The binder covered a mostly helical surface on a bacterial putative addiction module antidote protein, where aromatic and aliphatic side chains lay among several acidic ones. All structures here were modelled, and computation alone decided whether a change strengthened binding, weakened it or left it alone.

Target sequence: MKRTKSFRKSLIKSLKDPVEAAGYLNAVLAEGDVALLLEALRDVAEAQRGIARLARRAKLNRANLYQMLSAHGNPRVHSLESVLKAFGLKIGVLPDPKSTHHRKAA

Starting binder, a 75-residue minibinder: MERYTLFVAIFEADPETGRLVREIGRDTTEVSGKEKTFDVRVSKNATKLVVYAILREKNKVIDKARIELPVISLQ

The predicted pose of the binder on its target:
Amino acid sequence: MKRTKSFRKSLIKSLKDPVEAAGYLNAVLAEGDVALLLEALRDVAEAQRGIARLARRAKLNRANLYQMLSAHGNPRVHSLESVLKAFGLKIGVLPDPKSTHHRKAA
Amino acid sequence: MERYTLFVAIFEADPETGRLVREIGRDTTEVSGKEKTFDVRVSKNATKLVVYAILREKNKVIDKARIELPVISLQ
């Protein structure tokens, strides 16, 4: 299968922007798939110069961070919060949009 | 039979900066071909979209993309 390198490169470049990173991560979070979330977090970490730099910013052990973001990782909420803070992001909660047609996206 | 999963998230974006304004579509769907069509509703004044896509085979990511697209208004 041929990969389009420009699309992947554009993704990583865009994730340096906290607004882009938030949109990407929030869309992935809404799927409820932890493996996909870990993949997306690794993408943002790549945009932010990799896991080693992320560990210093988040004040986390580098080996633990690498393991936490691996395909089989299961990050604790506190660790996830520290990682997101290092990205310039914070955790927020929103009402579940169970309403059908009445709720408008802003 | 091989099954692929495509995650797509679609945003309206600021035409000058490219920054995301709002999410207008999100879907995860099984795909078996090279092409998939998504129906999304854009606001009447939308001019630029940003699309994120992550393609997986079973649980393994095999491709990902970010694509900017213009919204072309038809008269």
């Amino acid at each position: 299968m041929k990969r389009t390198k420009s699309f992947r490169k554009s993704l990583i470049k865009s994730l340096k922007d906290p607004v882009e990173a938030a949109g990407y991560l929030n869309a992935v979070l809404a799927e409820g798939d932890v493996a996909l979330l870990l993949e997306a977090l690794r993408d943002v970490a790549e945009a932010q110069r990799g896991i080693a730099r992320l560990a210093r910013r988040a004040k986390l052990n580098r080996a633990n961070l690498y393991q936490m973001l691996s395909a089989h990782g299961n990050p604790r909420v506190h660790s996830l919060e520290s990682v997101l803070k290092a990205f310039g992001l914070k955790i927020g909660v929103l009402p579940d949009p169970k309403s059908t047609h009445h709720r408008k996206a802003a | 039979m091989e099954r692929y999963t495509l995650f797509v998230a679609i945003f309206e974006a600021d035409p000058e900066t490219g920054r995301l304004v709002r999410e207008i579509g999100r879907d995860t769907t099984e795909v078996s071909g090279k092409e998939k069509t998504f129906d999304v509703r854009v606001s009447k004044n939308a001019t630029k979209l940003v699309v994120y896509a992550i393609l997986r085979e079973k649980n393994k990511v095999i491709d990902k993309a970010r694509i900017e697209l213009p919204v072309i208004s038809l008269q």

Trial 1 put glutamate in place of the binder's Phe7 and methionine in place of Phe11. Predicted binding was far weaker, with no reliable placement on the target. In strand 1, Phe7 had rested against the target's Ala27, Val28, Glu31 and Leu36, and Phe11 against Gly23. A carboxylate probably suited that largely nonpolar patch poorly, especially beside another acid.

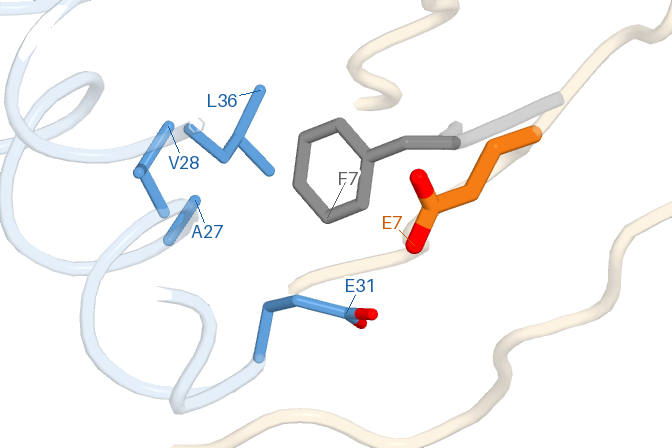
Glutamate in place of Phe7 near target Ala27, Val28, Glu31 and Leu36, with the old side chain gray, the new one orange and target residues blue. In every panel, a dashed line is a polar contact in that particular model; the text counts only contacts that most of the models share.

Trial 2, with arginine in place of Glu23 and alanine in place of Ile54, came out far behind in the prediction. No dependable complex emerged. Glu23 had only grazed the target's Ala27, whereas Ile54, in strand 3, had lain against its Tyr24 and Leu36. Lost hydrophobic bulk was the likelier cause.

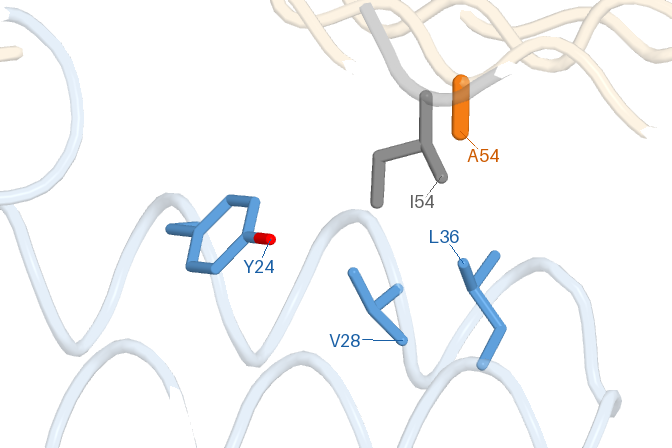
Alanine in place of Ile54, with target Tyr24, Val28 and Leu36.

Trial 3 used glycine in place of Glu23 and lysine in place of Arg66, giving a poorer predicted binder. In strand 4, lysine kept arginine's salt bridge to the target's Glu20 and its contacts with Leu11 and Ser14. It lost the Ser10 contact, the Ser14 hydrogen bond and a backbone hydrogen bond to target Phe7, which the binder's Ile67 also stopped touching. Glycine made no lasting contact and may have loosened strand 2.

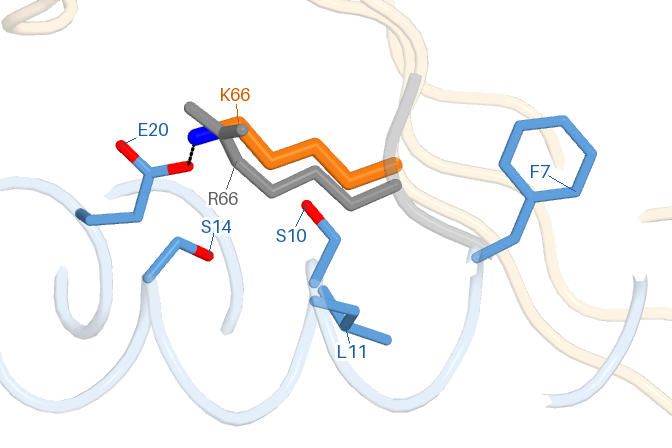
Lysine in place of Arg66, with target Phe7, Ser10, Leu11, Ser14 and Glu20.

Trial 4 combined leucine in place of Ile54, aspartate in place of Ile62 and alanine in place of Ile67. The set was predicted to be highly deleterious, and its position on the target was uncertain. Ile54 had met the target's Tyr24 and Leu36, and Ile67 its Phe7. Ile62 had no steady contact, but removing three β-branched residues could also have destabilized the binder's sheet.

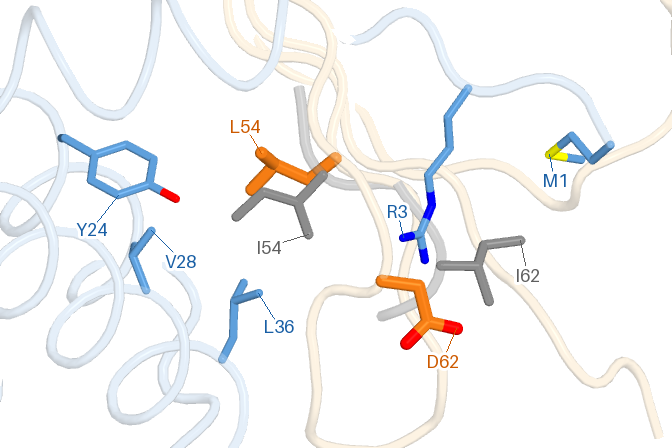
Leucine in place of Ile54 and aspartate in place of Ile62, overlaid on the earlier pose, with target Met1, Arg3, Tyr24, Val28 and Leu36.

Trial 5 introduced glutamate in place of Arg26, arginine in place of Lys64 and valine in place of Arg66. These were expected to hurt badly, and the model settled on no convincing arrangement. Arg26 had paired with the target's Glu31, Lys64 with Glu39 and Asp43, and Arg66 with Glu20. Reversing one charge and removing another plausibly spoiled the match to this acidic surface.

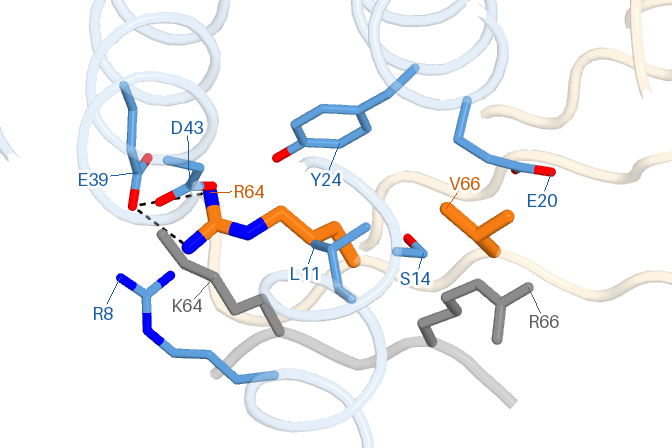
Arginine in place of Lys64 and valine in place of Arg66, with target Arg8, Leu11, Ser14, Glu20, Tyr24, Glu39 and Asp43.

Trial 6 had lysine in place of Glu16 and phenylalanine in place of Tyr52. Predicted binding was stronger, and this became the current lead. The strand 3 ring stayed against the target's Leu11 and Tyr24, trading its hydrogen bond to Glu20 for simple packing. The binder's Arg66 also settled against Glu20, giving up its Ser10 contact and Ser14 hydrogen bond. Loop residue 16 made no steady contact either way, though its positive charge may have helped from a distance.

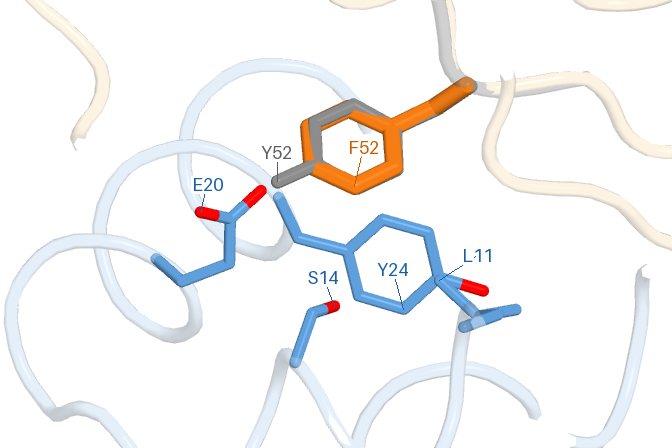
Phenylalanine in place of Tyr52, with target Leu11, Ser14, Glu20 and Tyr24.

Trial 7 brought histidine in place of Arg19, arginine in place of Val61 and tryptophan in place of Lys64. It was a much poorer predicted binder, lacking a trustworthy pose. Arg19, in a loop, had bridged to the target's Asp17, and Val61, in strand 4, had touched Glu39. Nearby, Lys64 had lain along the target's Arg8 and Leu11 to reach two acids, which tryptophan could not pair with.

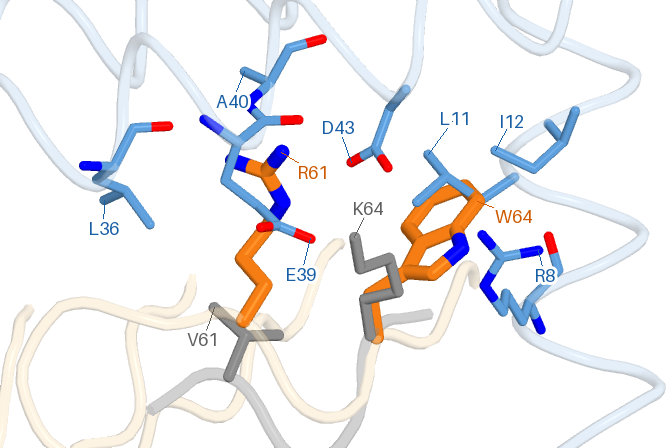
Tryptophan in place of Lys64 and arginine in place of Val61, overlaid on the earlier pose, with target Arg8, Leu11, Ile12, Leu36, Glu39, Ala40 and Asp43.

Trial 8 put asparagine in place of Phe11, glutamate in place of Arg26 and valine in place of Lys64. It fell far behind in the prediction and could not be placed with confidence. The aromatic cover over the target's Gly23 and Ala27 was gone, along with the charges facing Glu31, Glu39 and Asp43. Any of these losses could have mattered.

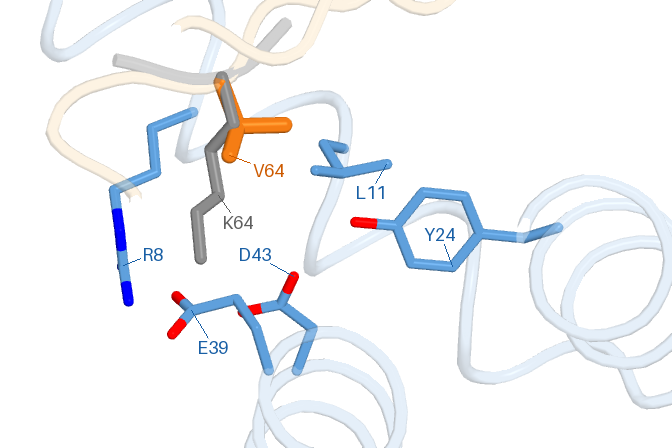
Valine in place of Lys64, overlaid on the earlier pose, with target Arg8, Leu11, Tyr24, Glu39 and Asp43.

Trial 9, with alanine in place of Val61 and lysine in place of Arg66, was expected to hurt. Alanine still touched the target's Glu39. Lysine kept the salt bridge to Glu20 but no longer packed against it, and the binder's Lys64 lost contact with target Arg8. As in trial 3, charge alone seemed not to replace arginine's broad guanidinium group, although lysine was never tried by itself.

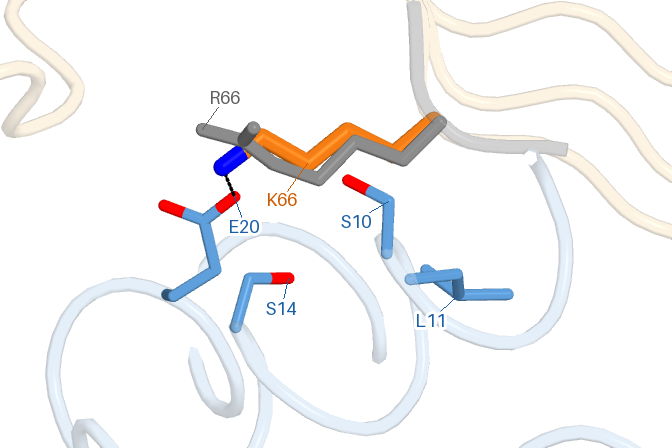
Lysine in place of Arg66, with target Ser10, Leu11, Ser14 and Glu20.

Trial 10 took tyrosine in place of Phe7, histidine in place of Val61 and isoleucine in place of Lys64. Predicted binding was much weaker, and the docking was unresolved. Isoleucine could not preserve the salt bridges to the target's Glu39 and Asp43, while tyrosine's hydroxyl may have fitted badly near its Val28 and Leu36.

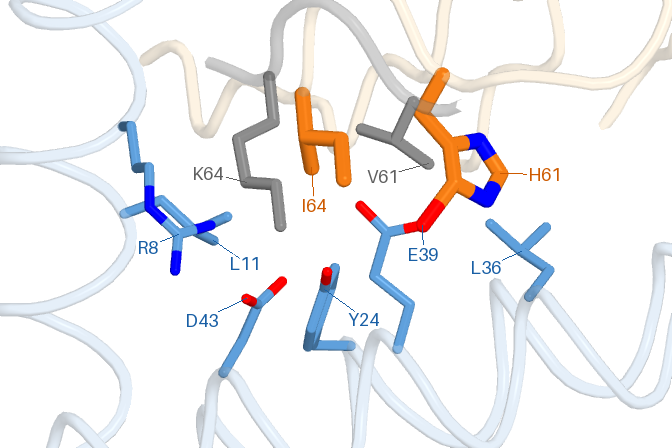
Isoleucine in place of Lys64 and histidine in place of Val61, with target Arg8, Leu11, Tyr24, Leu36, Glu39 and Asp43.

Trial 11 used leucine in place of Phe7 and tyrosine in place of Phe52, which was predicted to be deleterious. Leucine reached only the target's Glu31, leaving Ala27, Val28 and Leu36. The binder's Arg26 lost its salt bridge to Glu31, while Arg56 gained one. Tyrosine again hydrogen-bonded to target Glu20, but this apparently did not offset the lost packing.

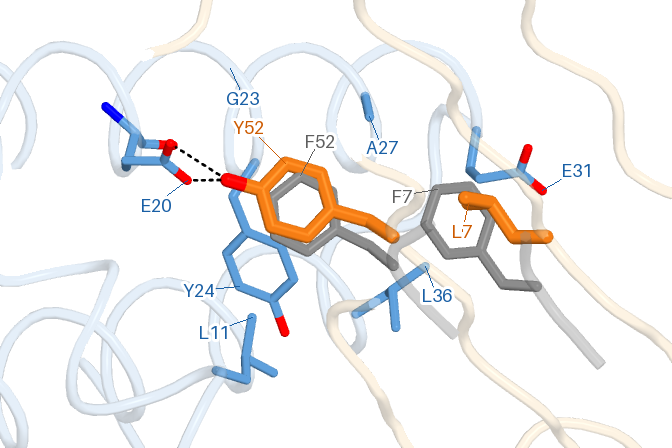
Tyrosine in place of Phe52 and leucine in place of Phe7, with target Leu11, Glu20, Gly23, Tyr24, Ala27, Glu31 and Leu36.

Trial 12 combined tyrosine in place of Phe7, alanine in place of Phe52 and alanine in place of Ile67. It was a far poorer predicted binder, with no credible binding mode. The alanines removed bulk that had covered the target's Leu11, Tyr24 and Phe7, probably leaving too little hydrophobic contact.

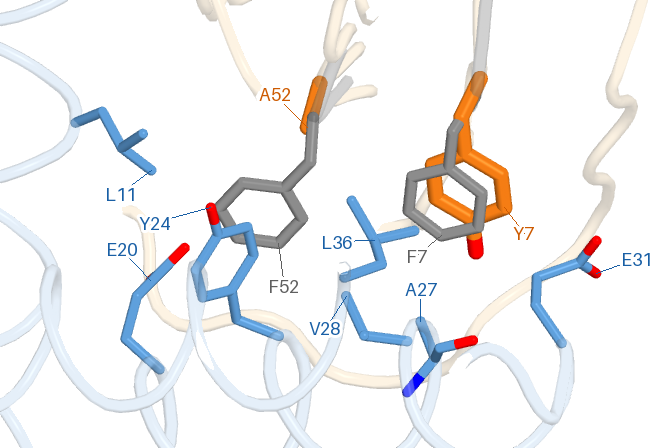
Tyrosine in place of Phe7 and alanine in place of Phe52, overlaid on the earlier pose, with target Leu11, Glu20, Tyr24, Ala27, Val28, Glu31 and Leu36.

Trial 13 had valine in place of Ala13 and aspartate in place of Lys58. It came out ahead in the prediction, and both substitutions joined the current lead. Neither position, in strand 1 and a loop respectively, steadily touched the target before or after, so the contacts did not explain the gain.

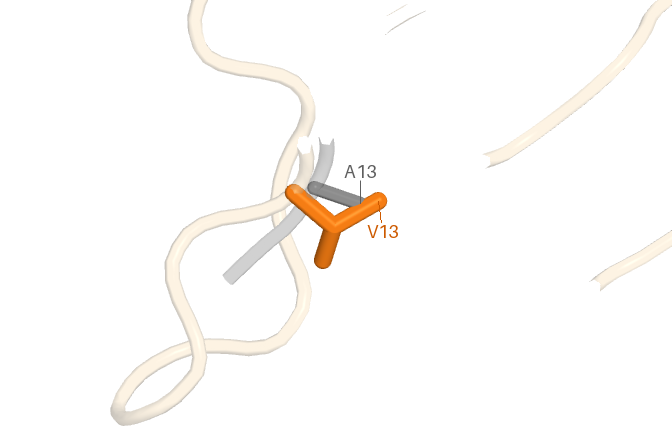
Valine in place of Ala13, with no target residue close enough to be drawn.

Trial 14 introduced arginine in place of Ala65 and alanine in place of Arg66. The pair was expected to hurt greatly. Arg65 lay against the target's like-charged Arg8, whereas alanine had touched its Phe7, and position 66 lost the Glu20 salt bridge. Strand 4 seemed to slide, with new backbone hydrogen bonds from binder Ala66 to target Lys9 and from binder Glu68 to target Phe7. The binder's Phe7, Phe11 and Arg26 also lost contacts.

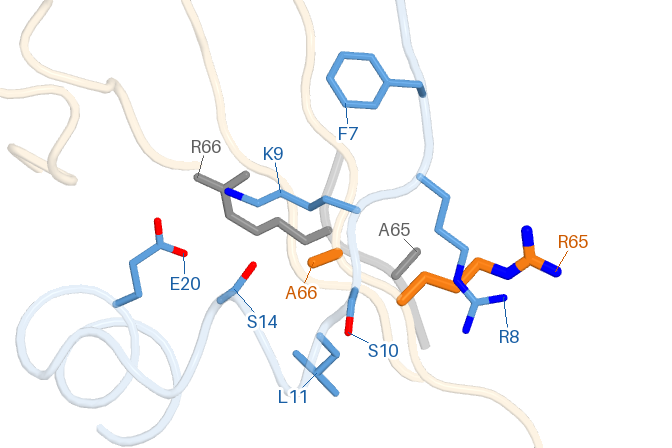
Alanine in place of Arg66 and arginine in place of Ala65, with target Phe7, Arg8, Lys9, Ser10, Leu11, Ser14 and Glu20.

Trial 15 put proline in place of Glu2, lysine in place of Arg19 and asparagine in place of Thr28. The set was predicted to be beneficial and became the current lead. Lysine preserved the salt bridge to the target's Asp17 and the contact with Val19. In strand 2, threonine had hydrogen-bonded to target Glu31, whereas asparagine rested against it and bonded to Asp33. Pro2 had no steady contact, and no one substitution could be credited.

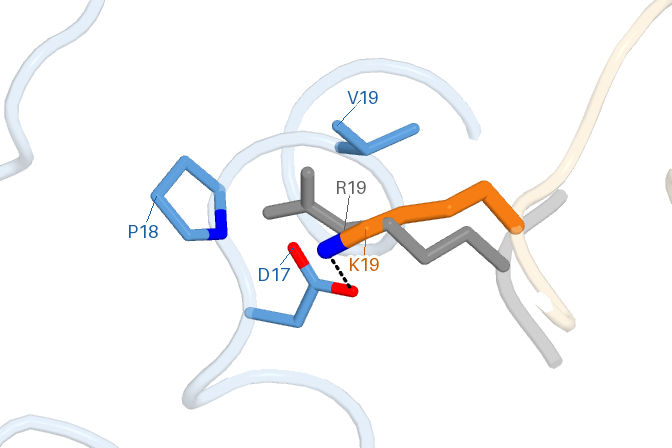
Lysine in place of Arg19, with target Asp17, Pro18 and Val19.

Trial 16 used histidine in place of both Arg26 and Val61, and predicted binding was far weaker. His26 still touched the target's Ala30 and Glu31 but lost Ala27 and the salt bridge, probably because histidine is shorter and mostly neutral. His61 gained a hydrogen bond to target Glu39, which did not rescue the pair.

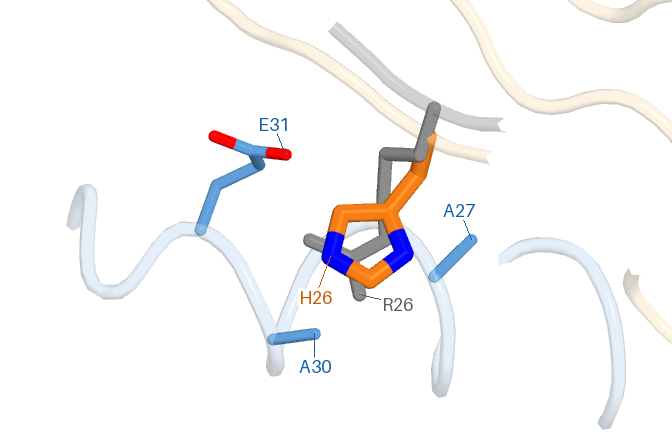
Histidine in place of Arg26, with target Ala27, Ala30 and Glu31.

The best design came from trial 15 and carried the substitutions of trials 6, 13 and 15. It was a far better predicted binder than the start, with a confidently modelled interface.

Final binder: MPRYTLFVAIFEVDPKTGKLVREIGRDNTEVSGKEKTFDVRVSKNATKLVVFAILREDNKVIDKARIELPVISLQ

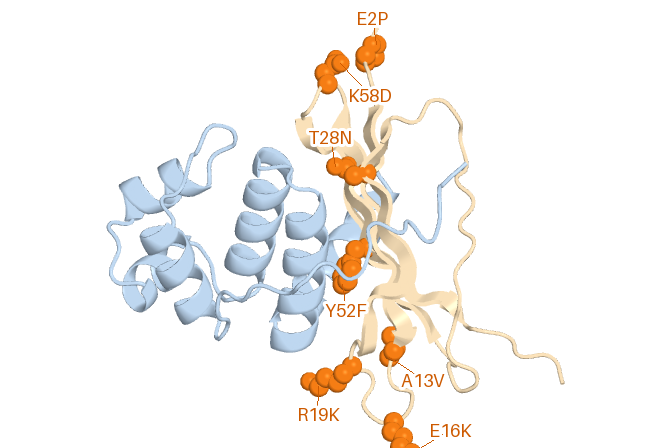
The whole final complex, with the target pale blue, the binder pale orange and side chains that differ from the start as orange spheres.

Although substitutions were always tested in groups, the predictions favored a hydrophobic center on the binder: Phe7 over the target's Ala27, Val28 and Leu36, Phe11 over Gly23 and Ala27, Phe52 and Ile54 around Tyr24, and Ala65 and Ile67 against target Phe7. Around it they favored long positive side chains, with binder Lys19 facing target Asp17, Arg26 facing Glu31, Arg56 facing Asp33, Lys64 facing Glu39 and Asp43, and Arg66 facing Glu20. Asparagine at binder position 28 offered a further polar link to target Asp33. They disfavored variants that shrank the central side chains or made them polar, removed the charge at binder positions 26, 64 or 66, or set arginine at position 65 against the target's Arg8.